# Fitting a minibinder to a strand and its neighboring helix

How does a small protein grip a surface that is partly greasy and partly charged? Our target, annotated as a biphenyl 2,3-dioxygenase from Enterobacterales, poses that problem. It offers a strand with backbone groups available for hydrogen bonding, a helix alongside, and nonpolar side chains bordered by charged ones.

Here is the target: MELKITATPSQHDLDEIRLGLKAYNDQFFDADVIKALGIFVVNEQGRKLAGLTGSTTGNWLRIDMLWVSEALRGEGVGSQLIKAAESEARSRGCRFSQVDTASFQARPFYEKQGYQLRFSLDNYLHHYQRHYLTKALIEEP

And here is our starting binder, 63 residues long: PKIIIDRPYKTKEEFERARKNGKIMIPEMAKDFRKRGKRVEVEEFIRIDKKGKYHLRHVVDFR

Here is the predicted structure of the unmutated complex.
Amino acid sequence: MELKITATPSQHDLDEIRLGLKAYNDQFFDADVIKALGIFVVNEQGRKLAGLTGSTTGNWLRIDMLWVSEALRGEGVGSQLIKAAESEARSRGCRFSQVDTASFQARPFYEKQGYQLRFSLDNYLHHYQRHYLTKALIEEP
Amino acid sequence: PKIIIDRPYKTKEEFERARKNGKIMIPEMAKDFRKRGKRVEVEEFIRIDKKGKYHLRHVVDFR
């Protein structure tokens, strides 16, 4: 038995680990519940000017990245990307959303979208924090 | 610029839910951009591929 360390795992390496984890997880939930999500704003040449990436895992949306170019700043594009992601997540059966963001990034923006701080990790890149926020996507009757 | 939302669905039920939600979300998005003075065009495309998957594509062009 040999322990191998690499800085450059292949896609095959990653897929083997993913499949192994899936085999364990299948006893708890349907692994096909994990679905990617991407929403992009493009110019006439197809170049991305803004976008949101993430995934849904059953009843949870996770927002991974959100970026809006300076050219589109102040036009409501960021809020529309969030709303579109939340709408897609609801169509997939999601009831909740989570985002984590650095303290120097967009925490106030997410709070304006109805996200609530749950906890923070200290010492991110030395002097910063990483904030973890959530939002309920389904109204209570 | 154009917002493009393009995704396949494994089941007809998932597709129908997404299309129903789009009938609310897409017009609201267009309304918000028009309120900001943008000229907005919206398109919906539906295609069934060779594997029987439904593809739903929305394009919101705001100028």
């Amino acid at each position: 038995m040999e322990l191998k360390i690499t800085a450059t795992p292949s896609q095959h390496d990653l897929d083997e680990i993913r499949l192994g984890l899936k085999a364990y997880n299948d006893q708890f939930f349907d692994a096909d519940v994990i679905k990617a999500l991407g929403i992009f704003v493009v110019n006439e040449q197809g170049r991305k000017l803004a976008g949101l990436t993430g995934s849904t895992t059953g009843n949870w949306l996770r927002i991974d990245m959100l970026w809006v170019s300076e050219a589109l700043r102040g036009e409501g594009v960021g809020s529309q990307l969030i709303k579109a992601a939340e709408s897609e997540a609801r169509s997939r059966g999601c009831r909740f959303s989570q985002v984590d963001t650095a303290s120097f990034q967009a925490r106030p923006f997410y709070e304006k979208q109805g996200y609530q701080l749950r906890f923070s990790l200290d010492n991110y890149l030395h002097h910063y924090q990483r904030h973890y926020l959530t939002k309920a996507l389904i109204e209570e009757p | 610029p154009k917002i493009i939302i393009d995704r396949p669905y494994k089941t007809k039920e998932e597709f129908e839910r997404a299309r129903k939600n789009g009938k609310i979300m897409i017009p609201e998005m267009a309304k918000d951009f028009r309120k900001r003075g943008k000229r907005v065009e919206v398109e919906e495309f539906i295609r069934i591929d060779k594997k029987g998957k439904y593809h739903l594509r929305h394009v919101v062009d705001f100028r």

Every structure and binding effect we discuss is inferred by computation, and none has been observed experimentally.

The binder's first strand pairs with the target's strand at Phe40 and Val42, while its first helix lies against the target helix that carries Gln80 and Ala84. We compare each variant with the template, meaning the best design so far.

## K2R and Y9S

With K2R and Y9S together, predicted binding is essentially unchanged. In the binder's first strand, Arg2 keeps the backbone hydrogen bond that Lys2 makes to target Val42, and adds packing there. Ser9 gives up the tyrosine's hydrogen bond to target Glu88, while binder Asn21 gains one to Ser87. Gains and losses may cancel, and we keep the starting template.

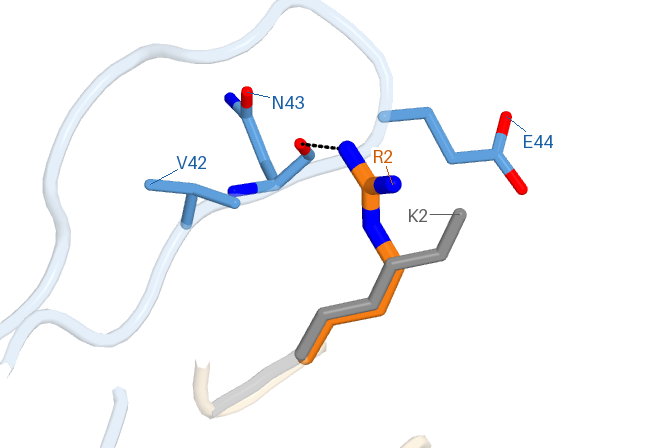
K2R near target Val42, Asn43 and Glu44, with the old side chain gray, the new one orange and the target blue. Here and below, any dashes link polar atoms that lie close in one sampled model; the text follows the consensus of the predictions, so the two can differ.

## I4A

I4A is predicted to impair binding. Binder Ile4 hydrogen-bonds through its backbone to target Phe40 and packs against Val42. With alanine, the calculation cannot place the binder reliably. Alanine offers less surface and suits strands less well, so it may loosen the pairing. We keep isoleucine.

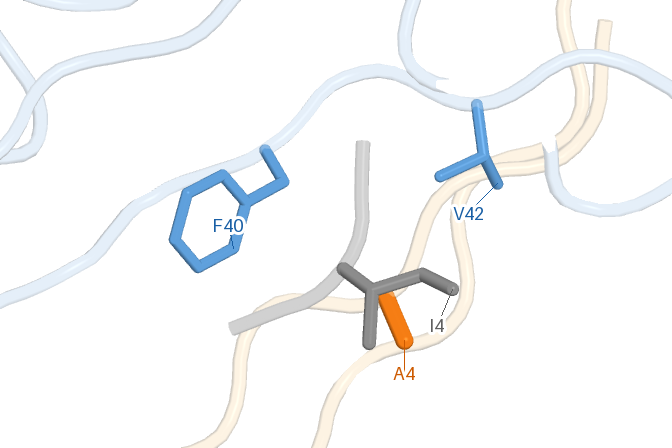
I4A, overlaid on the template's pose, beside target Phe40 and Val42.

## N21S

The N21S variant is predicted to bind worse. Asn21, in the binder's first helix, only grazes target Ser87, Arg90 and Ser91, yet serine leaves the binding position uncertain. Such light contact does little to explain the loss. Asparagine stays.

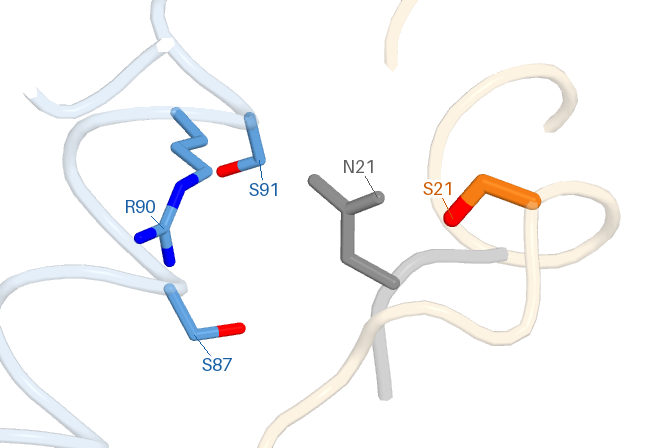
N21S, superimposed on the template's pose, near target Ser87, Arg90 and Ser91.

## K38R

K38R is predicted to be tolerated, with no clear gain. From this binder loop, lysine and arginine both form a salt bridge with target Glu75, so the positive charge probably matters more than its shape. Binder Ile4 loses its packing on Val42, at no evident cost. The template stands.

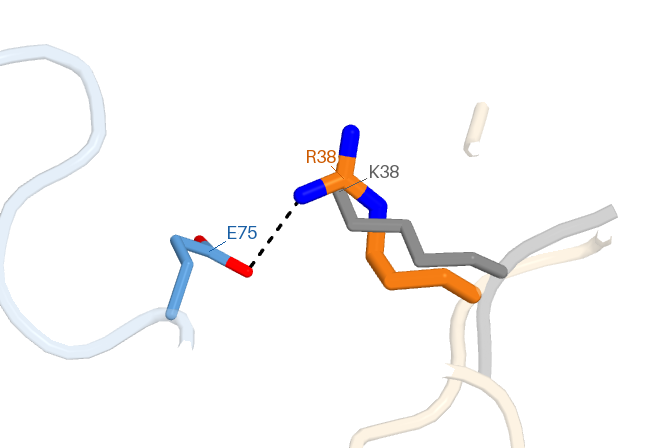
K38R beside target Glu75.

## R17S and F62W

The combination of R17S and F62W is disfavored by the calculation. In the template, Arg17 reaches from the binder's helix to hydrogen-bond with the backbone of target Ser91, and Phe62, on the third strand, rests against target Val41 and Val77. The variant has no dependable bound arrangement. Serine may be too short or tryptophan too bulky, but we cannot separate their effects, and we adopt neither.

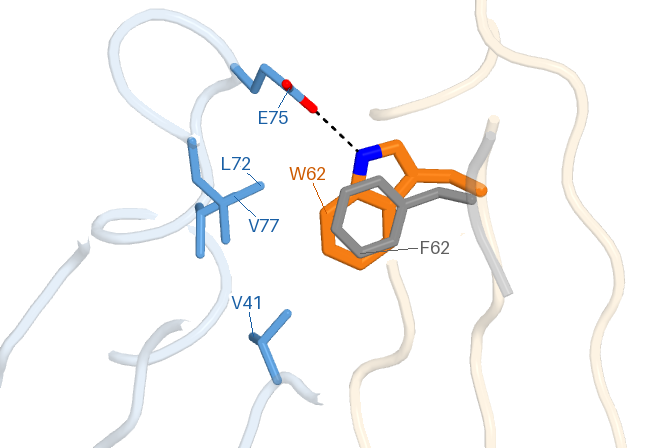
F62W among target Val41, Leu72, Glu75 and Val77.

## I3L and I5M

Pairing I3L with I5M is predicted to be advantageous. Both sit in the binder's first strand. Ile3 packs against target Val41, and Leu3 reaches Ile39 as well. Ile5 only brushes target Ile39 and Ala84, whereas Met5 settles against both. Binder Tyr9 also gains packing on Glu88.

Notice that both new side chains remain nonpolar but no longer branch next to the backbone. That plausibly helps them fill the space between the target's strand and helix. The pair shares the credit, and both enter the template.

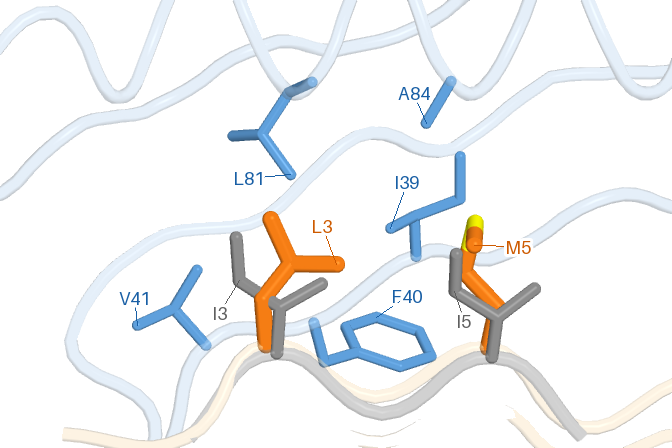
I3L and I5M with target Ile39, Phe40, Val41, Leu81 and Ala84.

## H58N

Predicted binding is improved by H58N. Neither histidine nor asparagine at this position in the binder's third strand makes steady contact with the target, and binder Tyr9 actually loses its packing on Glu88. The contacts offer no explanation, though an effect on the binder's own fold is possible. We carry Asn58 forward.

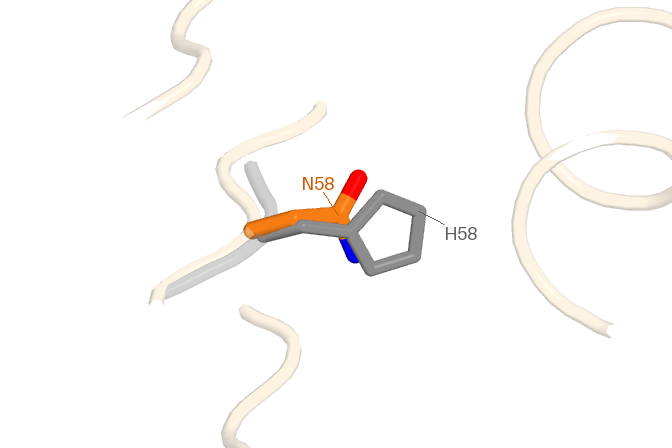
H58N, with no target residue near enough to show.

## M5I

M5I is predicted to be damaging. Restoring isoleucine to the binder's first strand turns methionine's packing on target Ile39 and Ala84 into a glancing touch, and binder Leu3 loses a contact it has in this template with Leu81. This isolates a contribution from Met5, probably through its longer reach, and we retain it.

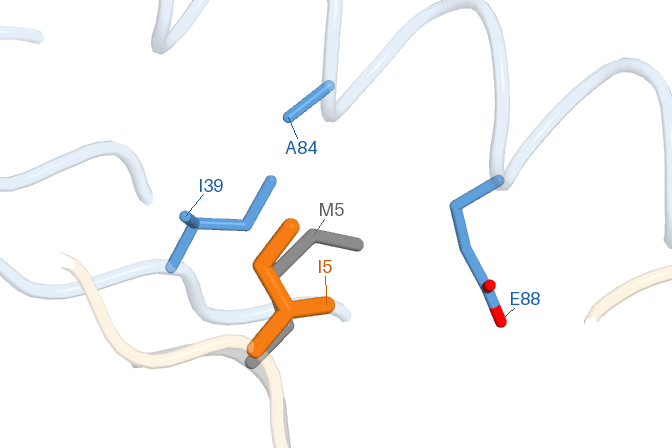
M5I near target Ile39, Ala84 and Glu88.

## R17Y

With R17Y, predicted binding is reduced. Tyrosine packs against target Ser91 but lacks arginine's hydrogen bond to that residue's backbone, and binder Phe33 loses its packing on Val77. A long, flexible hydrogen-bond donor seems to suit this end of the target helix better than a ring does. Arg17 remains.

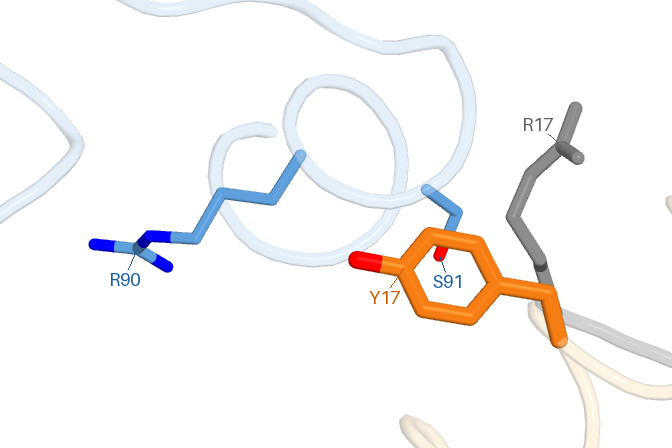
R17Y beside target Arg90 and Ser91.

## I4L

The calculation disfavors I4L. Leucine preserves the backbone hydrogen bond to target Phe40 and adds packing on Val42, which Ile4 lacks in the current template. Binder Asn21 also gains a hydrogen bond to Ser91. So the contacts do not account for the result. Isoleucine's strong preference for strands might, since it exceeds that of both leucine and alanine. We stay with Ile4.

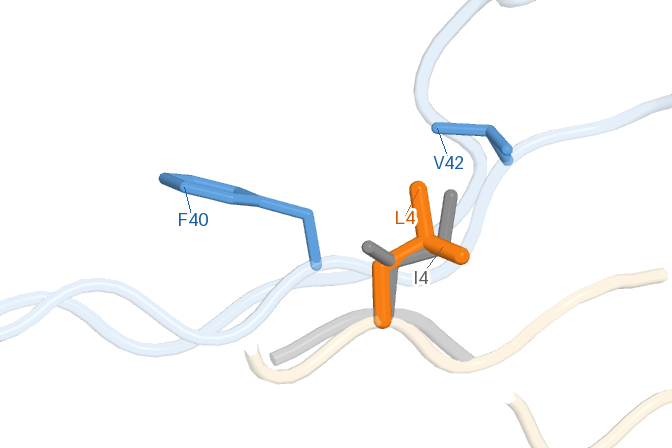
I4L beside target Phe40 and Val42.

## F62Y

F62Y is predicted to impair binding severely. Binder Phe62 lies against target Val41 and Val77, and with tyrosine no trustworthy complex emerges. The only addition is a hydroxyl, which may crowd this nonpolar patch or be buried without a partner. The template keeps phenylalanine.

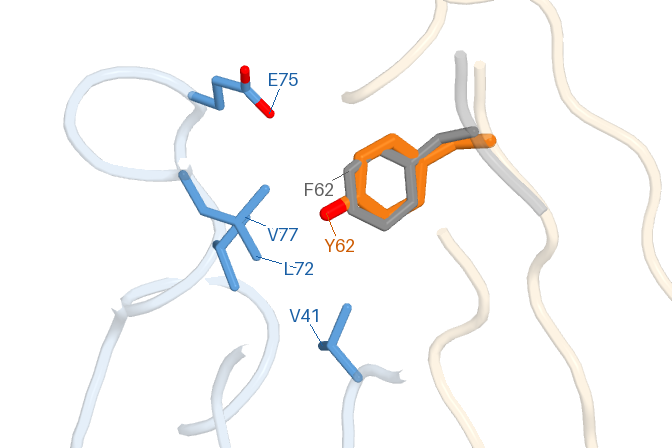
F62Y among target Val41, Leu72, Glu75 and Val77.

## F62L

F62L is predicted to bind far worse. Leucine is nonpolar, but it is smaller than phenylalanine and lacks the flat ring that covers the target's two valines. Again the binder cannot be placed with confidence. Taken with tyrosine, this suggests a patch that is particular about size and shape. Phe62 stays.

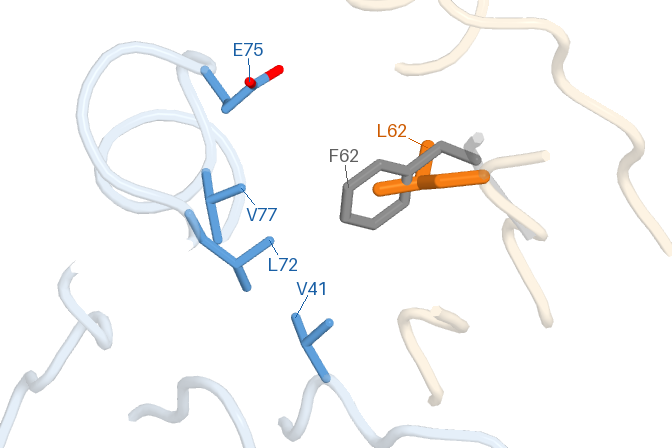
F62L with target Val41, Leu72, Glu75 and Val77.

## P1H

Predicted binding is reduced by P1H. At the tip of the binder's first strand, proline packs on target Leu49, while histidine meets Leu72 instead. Binder Met5 also trades its packing on Ala84 for Glu88. The more polar histidine may nudge the strand out of its seat, and we keep proline.

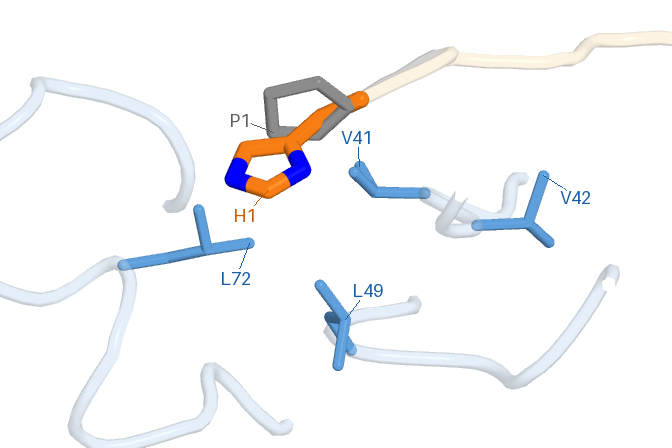
P1H near target Val41, Val42, Leu49 and Leu72.

## M29A

M29A is predicted to be highly damaging. Met29, in the binder's helix, packs against target Gln80, and alanine leaves us without a reliable bound structure. Glutamine has a polar tip, but its carbon stem offers a packing surface that alanine is probably too short to reach. Methionine may also support the binder's own fold. We retain it.

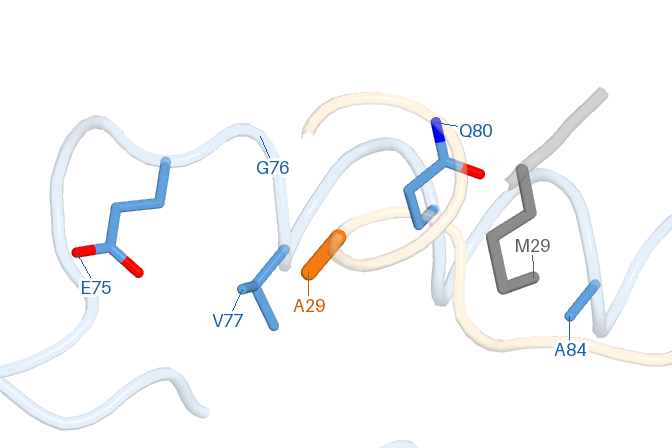
M29A, overlaid on the template's pose, near target Glu75, Gly76, Val77, Gln80 and Ala84.

## P8V

P8V is predicted to improve binding. Neither residue at this position in the binder's first strand touches the target consistently, so any explanation is indirect. Valine restores a backbone NH and fits strands well, which may steady the segment carrying binder Arg7 and Tyr9 toward target Glu88. Val8 joins the template.

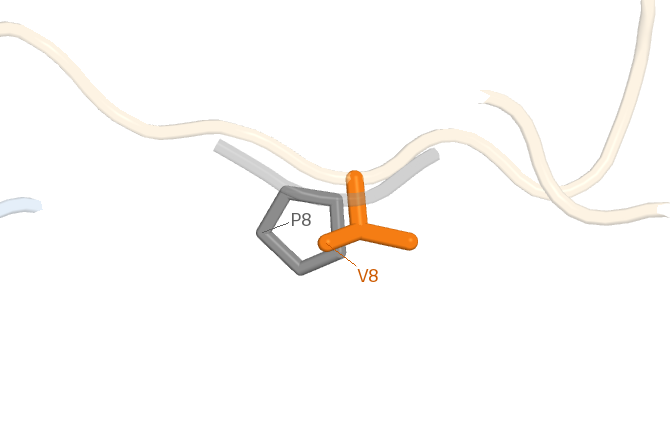
P8V, with no target residue close enough to draw.

## G22A

G22A is favored by the calculation. Neither glycine nor alanine here has a steady target contact, and binder Arg36 loses a hydrogen bond to the backbone of Gly74. The likelier benefit is internal: position 22 lies in the binder's first helix, and alanine generally stabilizes helices better than glycine. We carry Ala22 forward.

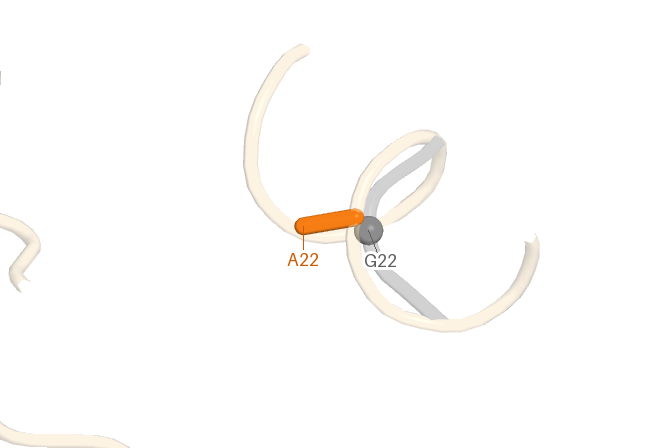
G22A, with no target residue within drawing distance.

## M5I

On the updated template, M5I is again predicted to bind worse. Isoleucine only skims target Ile39 and Ala84, where methionine packs against both. The preference for the longer side chain thus survives the changes at binder positions 8 and 22, and Met5 stays.

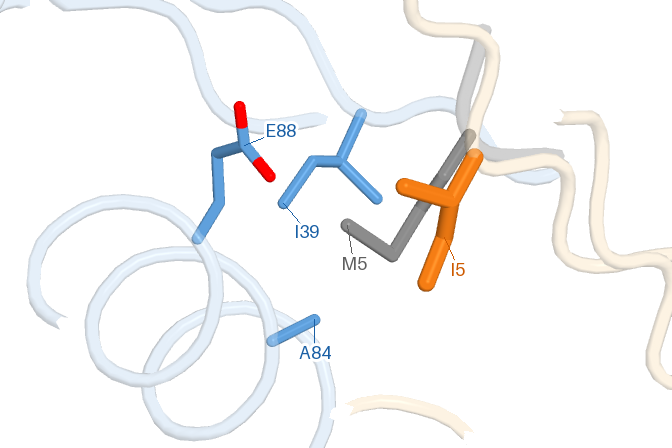
M5I beside target Ile39, Ala84 and Glu88.

## What this target asks of a binder

Our best design carries I3L, I5M, P8V, G22A and H58N. It is predicted to bind far better than the starting design, with a confidently modelled interface.

Here is its sequence: PKLIMDRVYKTKEEFERARKNAKIMIPEMAKDFRKRGKRVEVEEFIRIDKKGKYHLRNVVDFR

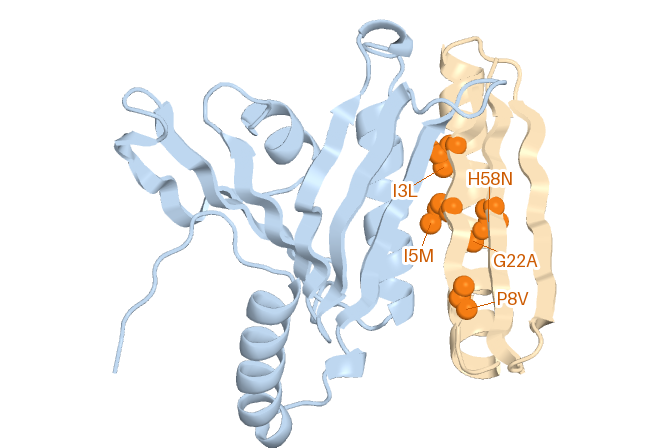
The final complex, with the target pale blue, the binder pale orange and the substituted side chains as orange spheres.

The predictions favor a binder strand that pairs with target Phe40 and Val42 through the backbone of positions 4 and 2, with strand-forming isoleucine at 4 and proline at 1. Binder Leu3 and Met5 supply nonpolar reach toward target Ile39, Val41, Leu81 and Ala84, while Phe62 covers Val41 and Val77. Along the binder's helix, large nonpolar Met25, Met29 and Phe33 lie against the target helix, although only Met29 is tested here.

Around that core, the modelled interface matches charges: binder Arg7 with target Glu88, Lys10 with Asp32, Glu14 with Lys35, and lysine or arginine at 38 with Glu75. Near target Ser91, the calculation prefers binder Arg17 to tyrosine and Asn21 to serine.

The predictions argue against shortening binder positions 4, 5 or 29, and especially against exchanging Phe62 even for tyrosine or leucine. They also reward Val8, Ala22 and Asn58, none of which steadily touches the target, so the residues that shape the binder deserve attention alongside those that make contact.